# Reading a nanobody interface, one substitution at a time

Target, a hemerythrin-like domain-containing protein from *Azospirillum*: MQAISQTGRLINEDHDRTAALLNRLETHLEQAEARGIPALDEEVRALVADLNTELESELTTHFDFEERVLFPLIADSGGHEMVQHLFNEHEVMRPIGRRLQRYCALALRDGFDEDSYGAFVHFGWDILDRLERHLQIEETAFLLAVEALMLNNPDLDAKIAAGYRAS

Starting binder, a nanobody of 118 residues: QVQLQESGGGLVQAGGSLRLSCAASGTIISDNPMGWYRQAPGKEREFVATIYLRGHTTYADSVKGRFTISRDNAKNTVYLQMNSLKPEDTAVYYCAVLDYSSDDFFYWGQGTQVTVSS

Here is the predicted structure of the unmutated complex.
Amino acid sequence: MQAISQTGRLINEDHDRTAALLNRLETHLEQAEARGIPALDEEVRALVADLNTELESELTTHFDFEERVLFPLIADSGGHEMVQHLFNEHEVMRPIGRRLQRYCALALRDGFDEDSYGAFVHFGWDILDRLERHLQIEETAFLLAVEALMLNNPDLDAKIAAGYRAS
Amino acid sequence: QVQLQESGGGLVQAGGSLRLSCAASGTIISDNPMGWYRQAPGKEREFVATIYLRGHTTYADSVKGRFTISRDNAKNTVYLQMNSLKPEDTAVYYCAVLDYSSDDFFYWGQGTQVTVSS
């Protein structure tokens, strides 16, 4: 869904950036068994650095904004069950994403060994599959609810979009 | 109350095949990664295979190409197809729900014995 509200467009932009990074991760993971333990060449270092940055942004900035600002508004508009489900998914993903982020940070410092690459591959697949399912829900039912609210309330939309950018 | 029940173990000749099943209740198997692990006498439990939420899989090097993990969401059941079995595959095989919100591998089944004779 392509949003036309200010808030909806910011959500679309974050999701597009995350989806592109997940596609790069998936390509790497699909080849992991044949590749063996990779050296941190330019391509692997870039992927691992981008994962480290994006997981931080997703787990702190994006999830926090949704939980603090958007979920209460959608719950009050009749979407309580949906936002409770999304919140529960956030709570499951946070510890997994933090573990993956930790292995990314360690790899940037020390490179991969058998144990750390095994963990990277495992948590990589786990978070990839969870985030892709999560984004599918957010790009459909959730974003539709956000759009309906923001298009009917343009001053609220502008205020929330400003808060989104400042966060 | 998550419950996992493995079945399909038994005695088989080297080179043979077995299919293990793991029927789950109290959880939906498509909501978490599901795994198979094994423990031979006197050894630590070791990883065999994992299936992730969208169907991606990983395998231990020792079983790759011989074992296949799969699931049937309608039956809430995970499978391990084991081909070209070797005596070193002899172990108790465990199904697991991989829940990292607590310790790794929060919920385990009771295990099923697989014995591969030479």
């Amino acid at each position: 869904m392509q949003a036309i509200s200010q808030t909806g467009r910011l959500i679309n932009e974050d999701h597009d950036r995350t989806a592109a990074l997940l596609n790069r991760l998936e390509t790497h993971l699909e080849q992991a068994e044949a590749r063996g333990i990779p050296a941190l060449d330019e391509e692997v270092r870039a992927l691992v650095a981008d994962l480290n940055t994006e997981l931080e942004s997703e787990l702190t900035t994006h999830f926090d904004f949704e939980e603090r600002v958007l979920f209460p508004l959608i719950a009050d508009s009749g979407g309580h069950e949906m936002v409770q489900h999304l919140f529960n998914e956030h709570e499951v993903m946070r510890p997994i994403g933090r573990r993956l982020q930790r292995y990314c940070a360690l790899a940037l410092r020390d490179g991969f060994d058998e144990d750390s690459y095994g963990a990277f591959v495992h948590f990589g697949w786990d978070i990839l599959d969870r985030l892709e399912r999560h984004l599918q829900i957010e790009e459909t039912a959730f974003l539709l609810a956000v759009e309906a609210l923001m298009l009917n309330n343009p001053d609220l939309d502008a205020k929330i979009a400003a808060g989104y950018r400042a966060s | 109350q998550v419950q996992l029940q493995e079945s399909g173990g038994g005695l088989v000749q080297a080179g043979g095949s077995l299919r293990l099943s793991c029927a789950a209740s109290g959880t939906i198997i498509s909501d978490n990664p599901m795994g198979w692990y094994r423990q031979a006498p006197g050894k630590e439990r070791e990883f065999v295979a994992t299936i992730y939420l969208r169907g991606h899989t990983t395998y231990a090097d020792s079983v790759k190409g011989r074992f296949t993990i799969s699931r049937d969401n309608a039956k809430n059941t995970v499978y391990l197809q084991m081909n070209s079995l070797k005596p070193e595959d002899t172990a108790v095989y465990y199904c697991a729900v991989l829940d990292y919100s607590s310790d790794d591998f929060f919920y385990w089944g009771q295990g099923t014995q697989v014995t591969v004779s030479s």

Hemerythrin-like domains are typically bundles of helices that hold a metal centre. Nobody measured binding here: the structures, and every effect described below, came from a structure prediction model. Residues are numbered sequentially along each chain as shown.

The starting nanobody sat on a helical surface of the target where charged and aromatic residues mingle. The target's H122, F123 and W125 offered rings, D126, D129 and E132 were acidic, and R99, R130 and R133 were basic.

All three binder loops took part. In CDR1, the backbones of S30 and D31 hydrogen-bonded to the target's R133 and R130, D31 also formed a salt bridge with R133, N32 hydrogen-bonded to R130, and P33 rested against D126. In CDR2, Y52 lay against H122, W125 and D126 and hydrogen-bonded to H122. L53 and R54 both made backbone hydrogen bonds to D129; L53 also packed against R130 and R133, while R54 formed a salt bridge with E132. H56 met W125 and D129, and K64, in the framework, leaned on E33. In CDR3, Y100 contacted R99, H122 and F123, and D104 formed a salt bridge with R99.

Each step below tried one or more substitutions on the template, meaning the best design so far.

## Step 1: T58N/Y100E

This step joined T58N, at the end of CDR2, with Y100E, in the middle of CDR3. The affinity of the T58N/Y100E variant, set against the template, was predicted to come out far ahead, so both substitutions were carried forward.

The larger change in contacts was at position 100. Y100 had packed against the target's R99, H122 and F123 and hydrogen-bonded to H122. E100 kept H122 and F123, reached I96, and added a salt bridge and a backbone hydrogen bond to R99. The binder's D103 also gained a salt bridge with R99. Position 58 made only slight contact before and after. An acid beside a basic arginine probably helped, but the pair was tested together, so this step alone could not divide the credit.

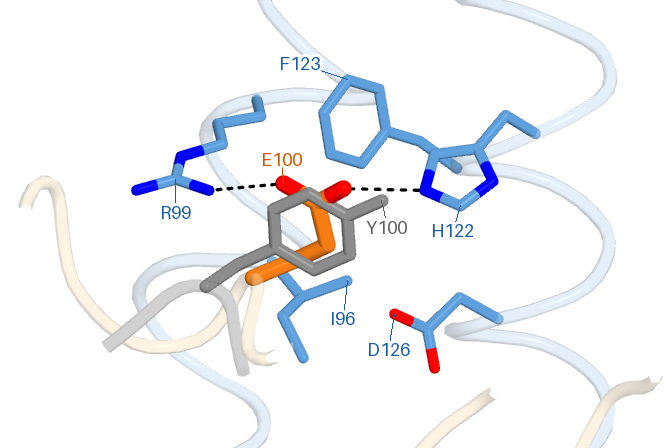
Y100E near the target's I96, R99, H122, F123 and D126, with the old side chain in gray, the new one in orange and the target's residues in blue. These views use one predicted model apiece and draw its polar contacts as dashes; the text follows the consensus of the predictions, so the two can differ.

## Step 2: Y52K

Y52K replaced a CDR2 tyrosine with lysine. For the binder carrying Y52K, association with the target was predicted to be strongly disfavored relative to the template, which stayed as it was.

Y52 had lain against the target's H122, W125 and D126 and hydrogen-bonded to H122. With K52, the model gave no placement reliable enough to read contacts from. Lysine has no aromatic ring to set against H122 and W125, and that loss probably outweighed any attraction between its positive charge and D126.

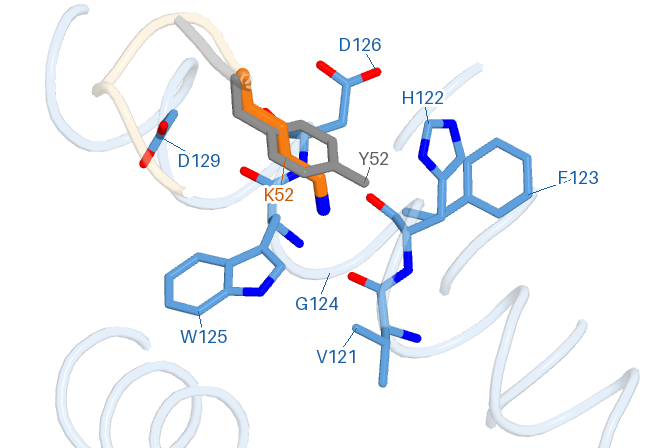
Y52K laid onto the earlier design's pose, with the target's V121, H122, F123, G124, W125, D126 and D129.

## Step 3: R54K

R54K exchanged one basic CDR2 residue for another. Relative to the template, R54K seemed, in the prediction, to leave complex formation with the target roughly unaffected, and it was not kept.

R54 had made a backbone hydrogen bond to the target's D129, packed against D129 and E132, and formed a salt bridge with E132. K54 kept the backbone bond, the salt bridge and the contact with D129, but no longer packed against E132. Keeping the positive charge probably preserved most of what the side chain did. The salt bridge between the binder's D103 and R99 also vanished from the model, without a clear predicted cost.

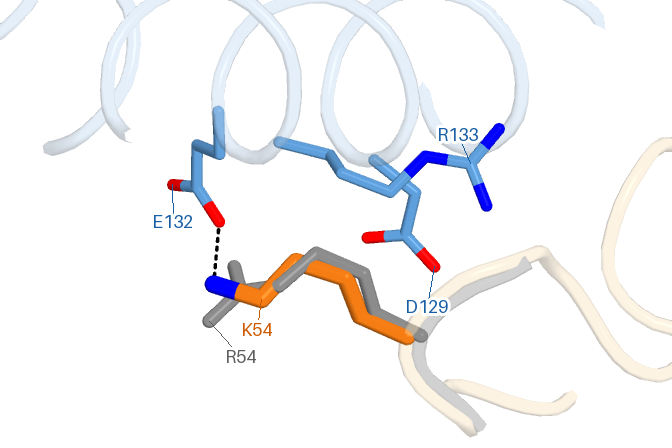
R54K beside the target's D129, E132 and R133.

## Step 4: E100D

E100D shortened the CDR3 acid by one carbon. With E100D in place, the template was expected to be outperformed as a binder of the target, by a plain margin, and D100 entered the new template.

E100 had formed a salt bridge with the target's R99. D100 did not, though it kept the backbone hydrogen bond to R99, the hydrogen bond to H122, and the contacts with I96 and F123. It also came close to D126, which carries the same negative charge. On paper that is a loss and a possible repulsion, so the contacts do not explain the predicted gain.

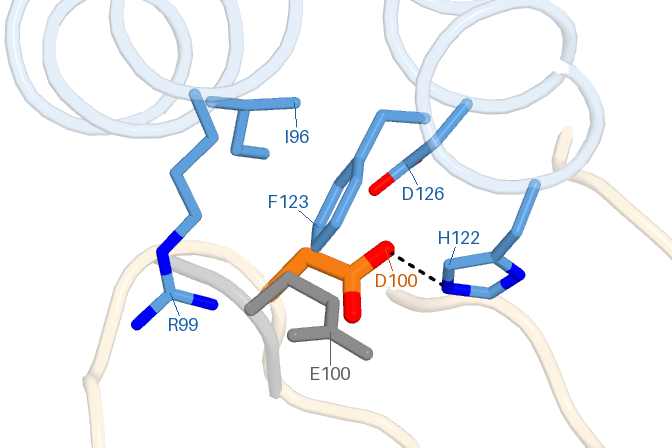
E100D among the target's I96, R99, H122, F123 and D126.

## Step 5: N58T

N58T restored the original CDR2 threonine while leaving everything else in the template alone. The affinity of the N58T variant, set against the template, was predicted to come out about even, and N58 stayed.

N58 had grazed the target's E33 and V121; T58 grazed V121 and W125 instead. Both are small, polar side chains at the rim of the contact, which fits the lack of any clear difference. It also suggests that T58N had contributed little to the predicted gain of step 1, although the residue at position 100 had changed in the meantime.

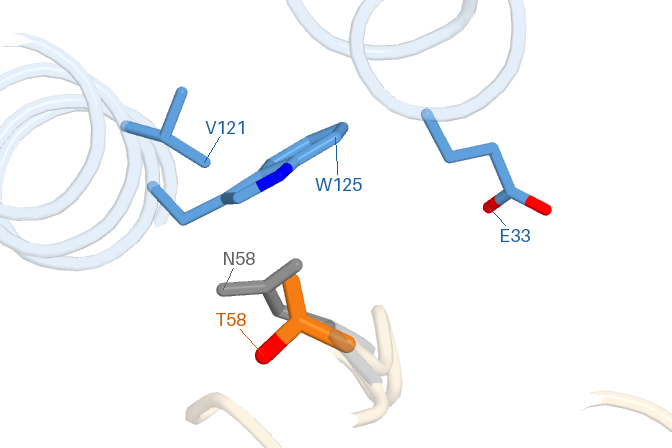
N58T near the target's E33, V121 and W125.

## Step 6: D31P/Y52R/D103G

This step changed all three loops at once: D31P in CDR1, Y52R in CDR2 and D103G in CDR3. For the binder carrying D31P/Y52R/D103G, association with the target was predicted to be strongly disfavored relative to the template, which was retained.

In the template, D31 made a backbone hydrogen bond to the target's R130, Y52 held H122, W125 and D126, and D103 formed a salt bridge with R99. The variant could not be placed reliably, so none of its contacts can be read. R52, like K52 before it, has a positive charge but no aromatic ring, which may account for part of the drop. The shares of D31P and D103G remain unknown.

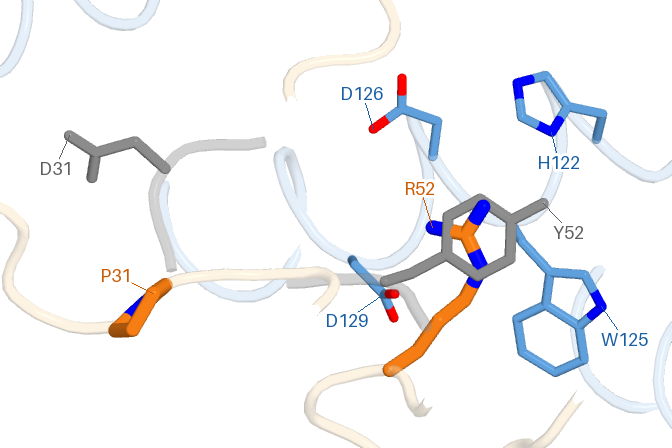
Y52R and D31P, with the target's H122, W125, D126 and D129.

## Step 7: S101Y

S101Y put a large aromatic residue in place of a small CDR3 serine. Relative to the template, S101Y seemed, in the prediction, to disfavor complex formation with the target, and S101 was kept.

S101 had nestled against the target's V92 and I96. Y101 still touched V92 but lost I96. The bulk of tyrosine probably suited this spot poorly.

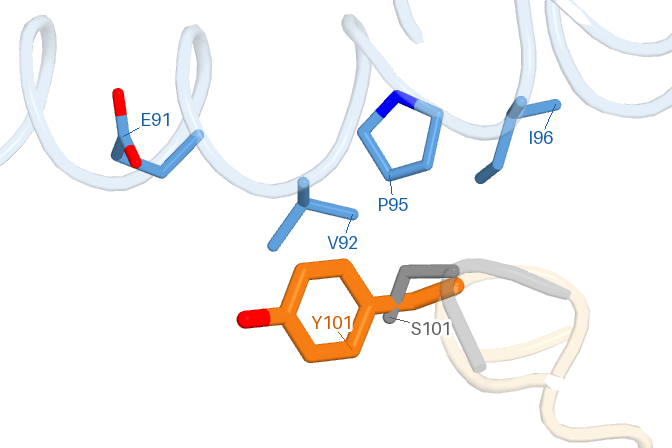
S101Y beside the target's E91, V92, P95 and I96.

## Step 8: D100Y

D100Y brought back the original CDR3 tyrosine in the current template. If D100Y went ahead, the template was expected to be by far the better binder of the target, so D100 remained.

D100 had touched the target's I96, H122, F123 and D126, with a backbone hydrogen bond to R99 and a hydrogen bond to H122. Y100 kept I96, F123 and the bond to H122, but lost the backbone bond to R99. The neighboring S101 also came away from V92 and I96. A salt bridge between the binder's D31 and R133 appeared, evidently without making up the difference. Losing a negative charge near R99 probably hurt, and this single change supports the view that position 100 mattered in step 1.

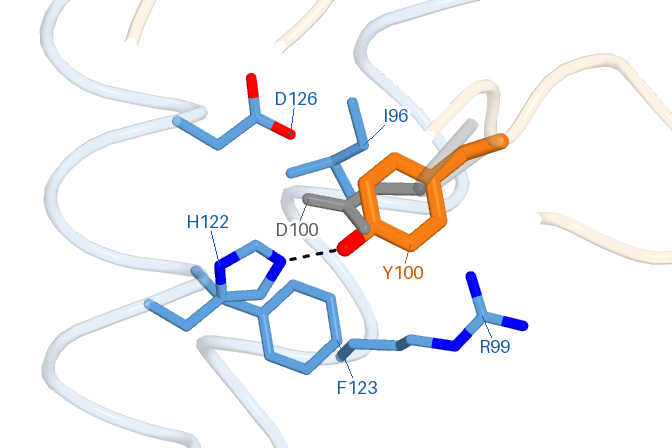
D100Y with the target's I96, R99, H122, F123 and D126.

## Step 9: Y52L/T57V/S102T

This step combined Y52L and T57V in CDR2 with S102T in CDR3. The affinity of the Y52L/T57V/S102T variant, set against the template, was predicted to come out far behind, and nothing was carried forward.

Y52 had its familiar contacts with the target's H122, W125 and D126. T57 only brushed E33 and W125, while S102 made a backbone hydrogen bond to R99. The model found no dependable placement for the variant. Leucine is greasy but not aromatic, so its failure to replace Y52 may be part of the reason, though the three changes were not separated.

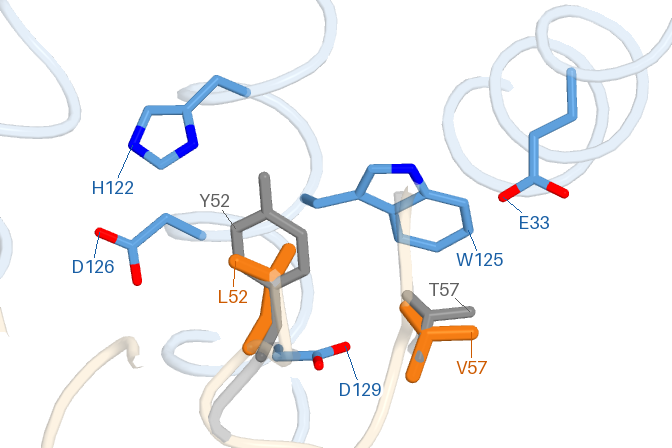
Y52L and T57V laid onto the earlier design's pose, with the target's E33, H122, W125, D126 and D129.

## Step 10: P33K

P33K replaced a CDR1 proline with lysine. For the binder carrying P33K, association with the target was predicted to be strongly disfavored relative to the template, which was unchanged.

P33 had rested against the target's D126. A lysine might look attractive beside that acid, yet the model could not position the variant with any certainty. The long, charged side chain was probably a poor substitute for the compact proline, whatever its charge offered.

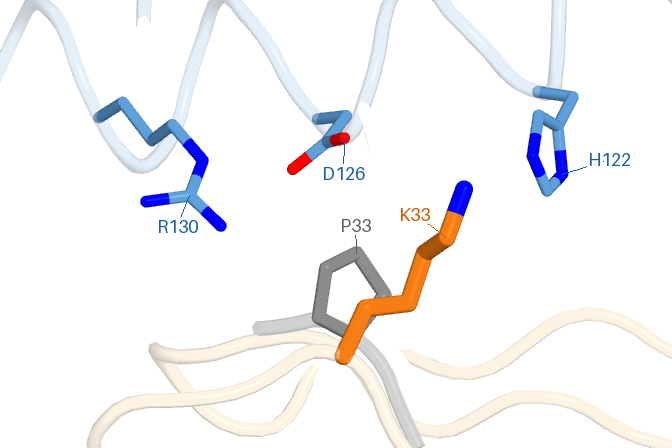
P33K near the target's H122, D126 and R130.

## Step 11: Y52Q

Y52Q tested an uncharged polar residue at the CDR2 tyrosine. Relative to the template, Y52Q seemed, in the prediction, to strongly disfavor complex formation with the target, and Y52 stayed.

Y52 had combined contact with the target's H122, W125 and D126 and a hydrogen bond to H122. Q52 left the model without a trustworthy arrangement. Glutamine can hydrogen-bond but has no ring, so polarity alone was probably not enough here.

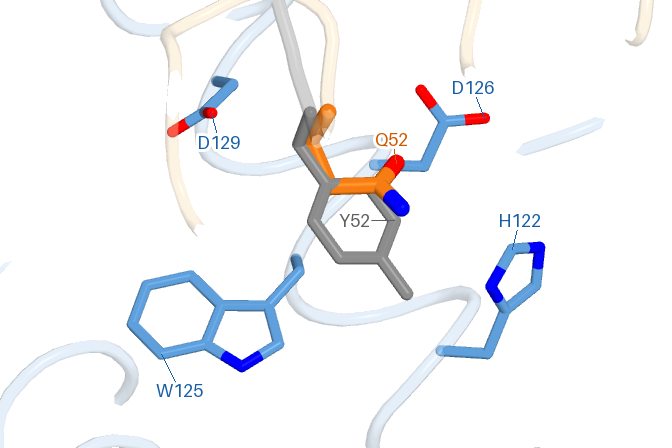
Y52Q laid onto the earlier design's pose, with the target's H122, W125, D126 and D129.

## Step 12: D31Q/L98G/S102G

This step joined D31Q in CDR1 with L98G and S102G in CDR3. If D31Q/L98G/S102G went ahead, the template was expected to be much the better binder of the target, and it was kept.

Q31 lost the backbone hydrogen bond D31 had made to the target's R130, keeping only faint contact with R130 and R133. L98 had grazed H122; G98 had no lasting contact. G102 retained the backbone hydrogen bond to R99. Elsewhere, N32 lost its hydrogen bond to R130, and D100 lost I96 and its hydrogen bond to H122. The damage thus spread over two loops, and no single substitution can be blamed.

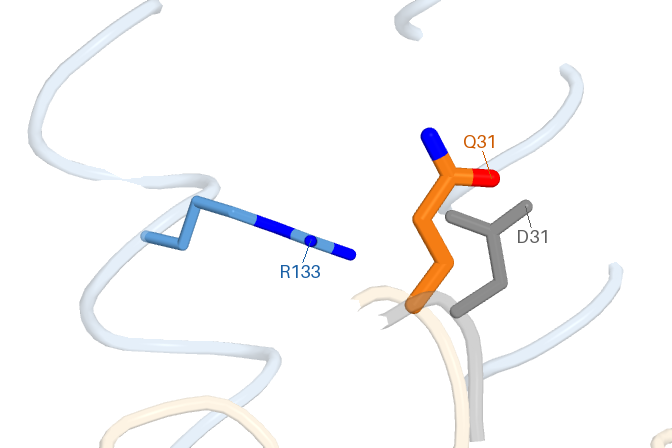
D31Q beside the target's R133.

## Step 13: I29V/R54L/L98I

This step combined I29V in CDR1, R54L in CDR2 and L98I in CDR3. The affinity of the I29V/R54L/L98I variant, set against the template, was predicted to come out plainly ahead, and all three substitutions joined the template.

Position 29 had no lasting target contact before or after. L54 gave up R54's salt bridge with the target's E132 but kept the backbone hydrogen bond and packing at D129. I98 settled against H122, which L98 had only grazed, and D31 regained a salt bridge with R133. These two gains may have offset the lost one, but the trio was not taken apart.

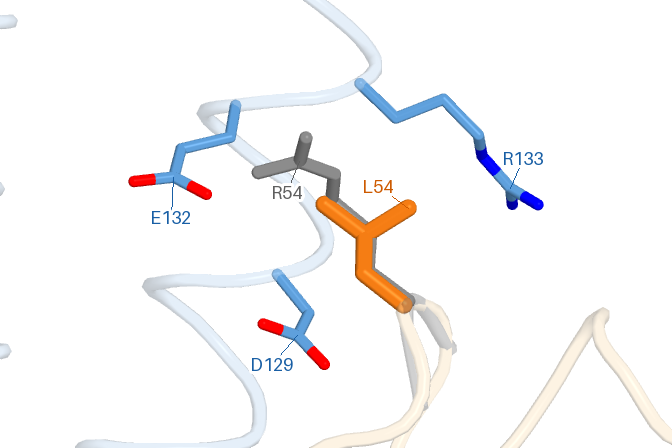
R54L near the target's D129, E132 and R133.

## Step 14: S101Q

S101Q placed a mid-sized polar residue in CDR3. For the binder carrying S101Q, association with the target was predicted to be about on par with the template, and S101 was retained.

S101 had touched the target's V92 and I96; Q101 touched V92 and P95. One contact replaced another, consistent with an even result. Glutamine is smaller than the tyrosine of step 7, which may be why it was better tolerated.

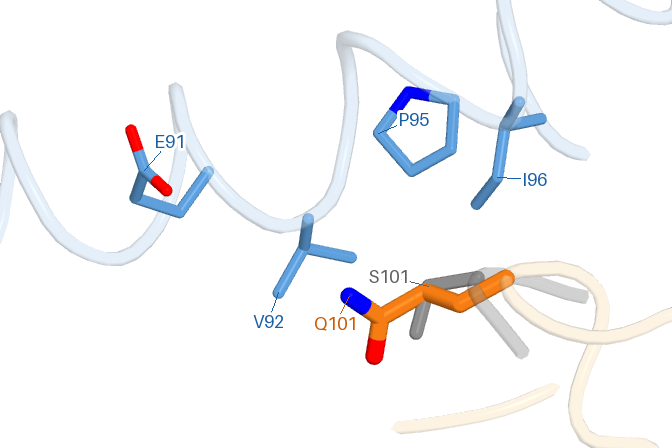
S101Q with the target's E91, V92, P95 and I96.

## Step 15: L53Y

L53Y introduced an aromatic residue into CDR2. Relative to the template, L53Y seemed, in the prediction, to disfavor complex formation with the target, and L53 stayed.

L53 had made a backbone hydrogen bond to the target's D129 and packed against R130 and R133. Y53 kept all of this and added packing against D129, but the salt bridge between the binder's D31 and R133 was lost. That loss may explain the result: the larger side chain gained contact of its own while a neighboring charge pair disappeared.

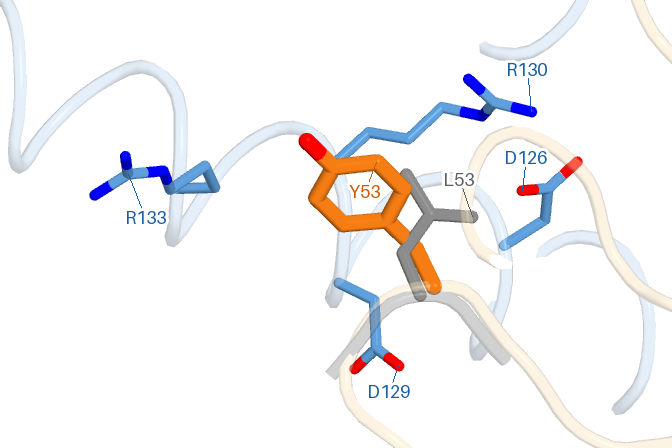
L53Y beside the target's D126, D129, R130 and R133.

## Step 16: D31G/D100G/S102D

This step removed two acids, through D31G in CDR1 and D100G in CDR3, and added one through S102D. If D31G/D100G/S102D went ahead, the template was expected to be by far the better binder of the target, and it stayed in place.

G31 lost the backbone hydrogen bond to the target's R130 and the salt bridge with R133. G100 kept only the backbone hydrogen bond to R99, and D102 barely met R99, where S102 had made a backbone hydrogen bond. S101 also lost I96. Moving an acid to position 102 probably did not replace what was removed, though the separate effects are unknown.

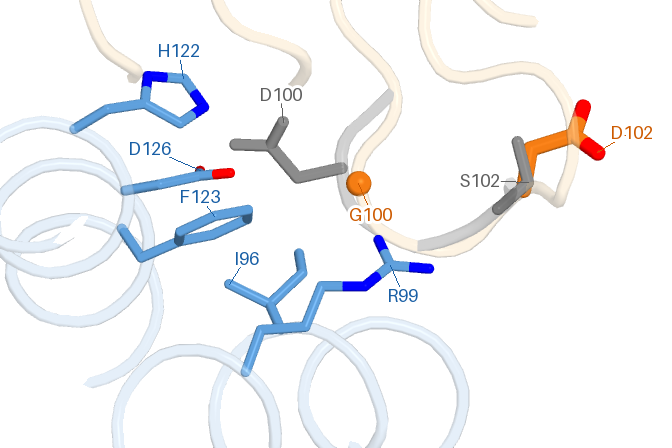
D100G and S102D, with the target's I96, R99, H122, F123 and D126.

## Step 17: D103E

D103E lengthened a CDR3 acid by one carbon. The affinity of the D103E variant, set against the template, was predicted to come out about even, and D103 was kept.

Both D103 and E103 formed a salt bridge with the target's R99. The negative charge was conserved, which probably explains why so little changed.

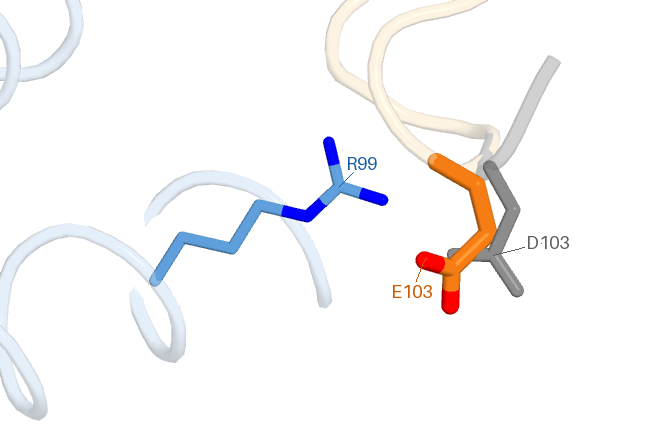
D103E facing the target's R99.

## The finished design

The best design overall was the template set in step 13. It differed from the start by I29V, R54L, T58N, Y100D and L98I, and was predicted to bind far better than the start.

Final binder: QVQLQESGGGLVQAGGSLRLSCAASGTIVSDNPMGWYRQAPGKEREFVATIYLLGHTNYADSVKGRFTISRDNAKNTVYLQMNSLKPEDTAVYYCAVIDDSSDDFFYWGQGTQVTVSS

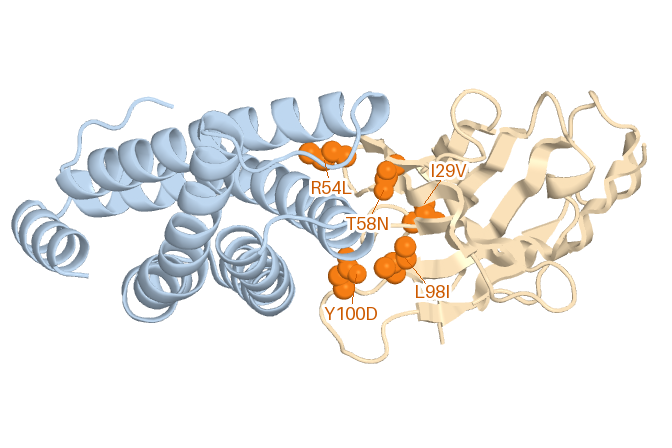
The whole final complex, with the target in pale blue, the binder in pale orange and the side chains that differ from the start as orange spheres.

## What this target wants from a binder

The predictions favored an aromatic anchor at position 52, against the target's H122, W125 and D126. Lysine and glutamine each failed there alone, and arginine and leucine failed in combinations. Tyrosine is the safe choice; other aromatics were not tried. P33, beside D126, should also stay, since lysine was strongly disfavored.

Position 100 favored a short acid near R99 and H122. Aspartate was predicted to beat glutamate, and returning to tyrosine was costly. Glycine appeared only in a failed combination. At 103, either acid served, pairing with R99; glycine there was likewise tested only alongside other changes.

Position 101 favored a small or moderate side chain against V92 and its neighbors, and tyrosine was too much. At 53, leucine was preferred to tyrosine. Position 54 accepted lysine in place of arginine, and leucine within a favorable trio, so the salt bridge with E132 seems dispensable. Position 58 was indifferent to threonine or asparagine.

Some lessons remain tentative. Every change to D31, which faces R130 and R133, and to S102, near R99, came in a losing combination, so keeping both is prudent rather than proven. At 98, isoleucine belonged to a winning group and glycine to a losing one, which hints at a preference for a greasy side chain near H122. Above all, the predictions advise against giving up the ring at 52 or the acid at 100 in exchange for new contacts elsewhere.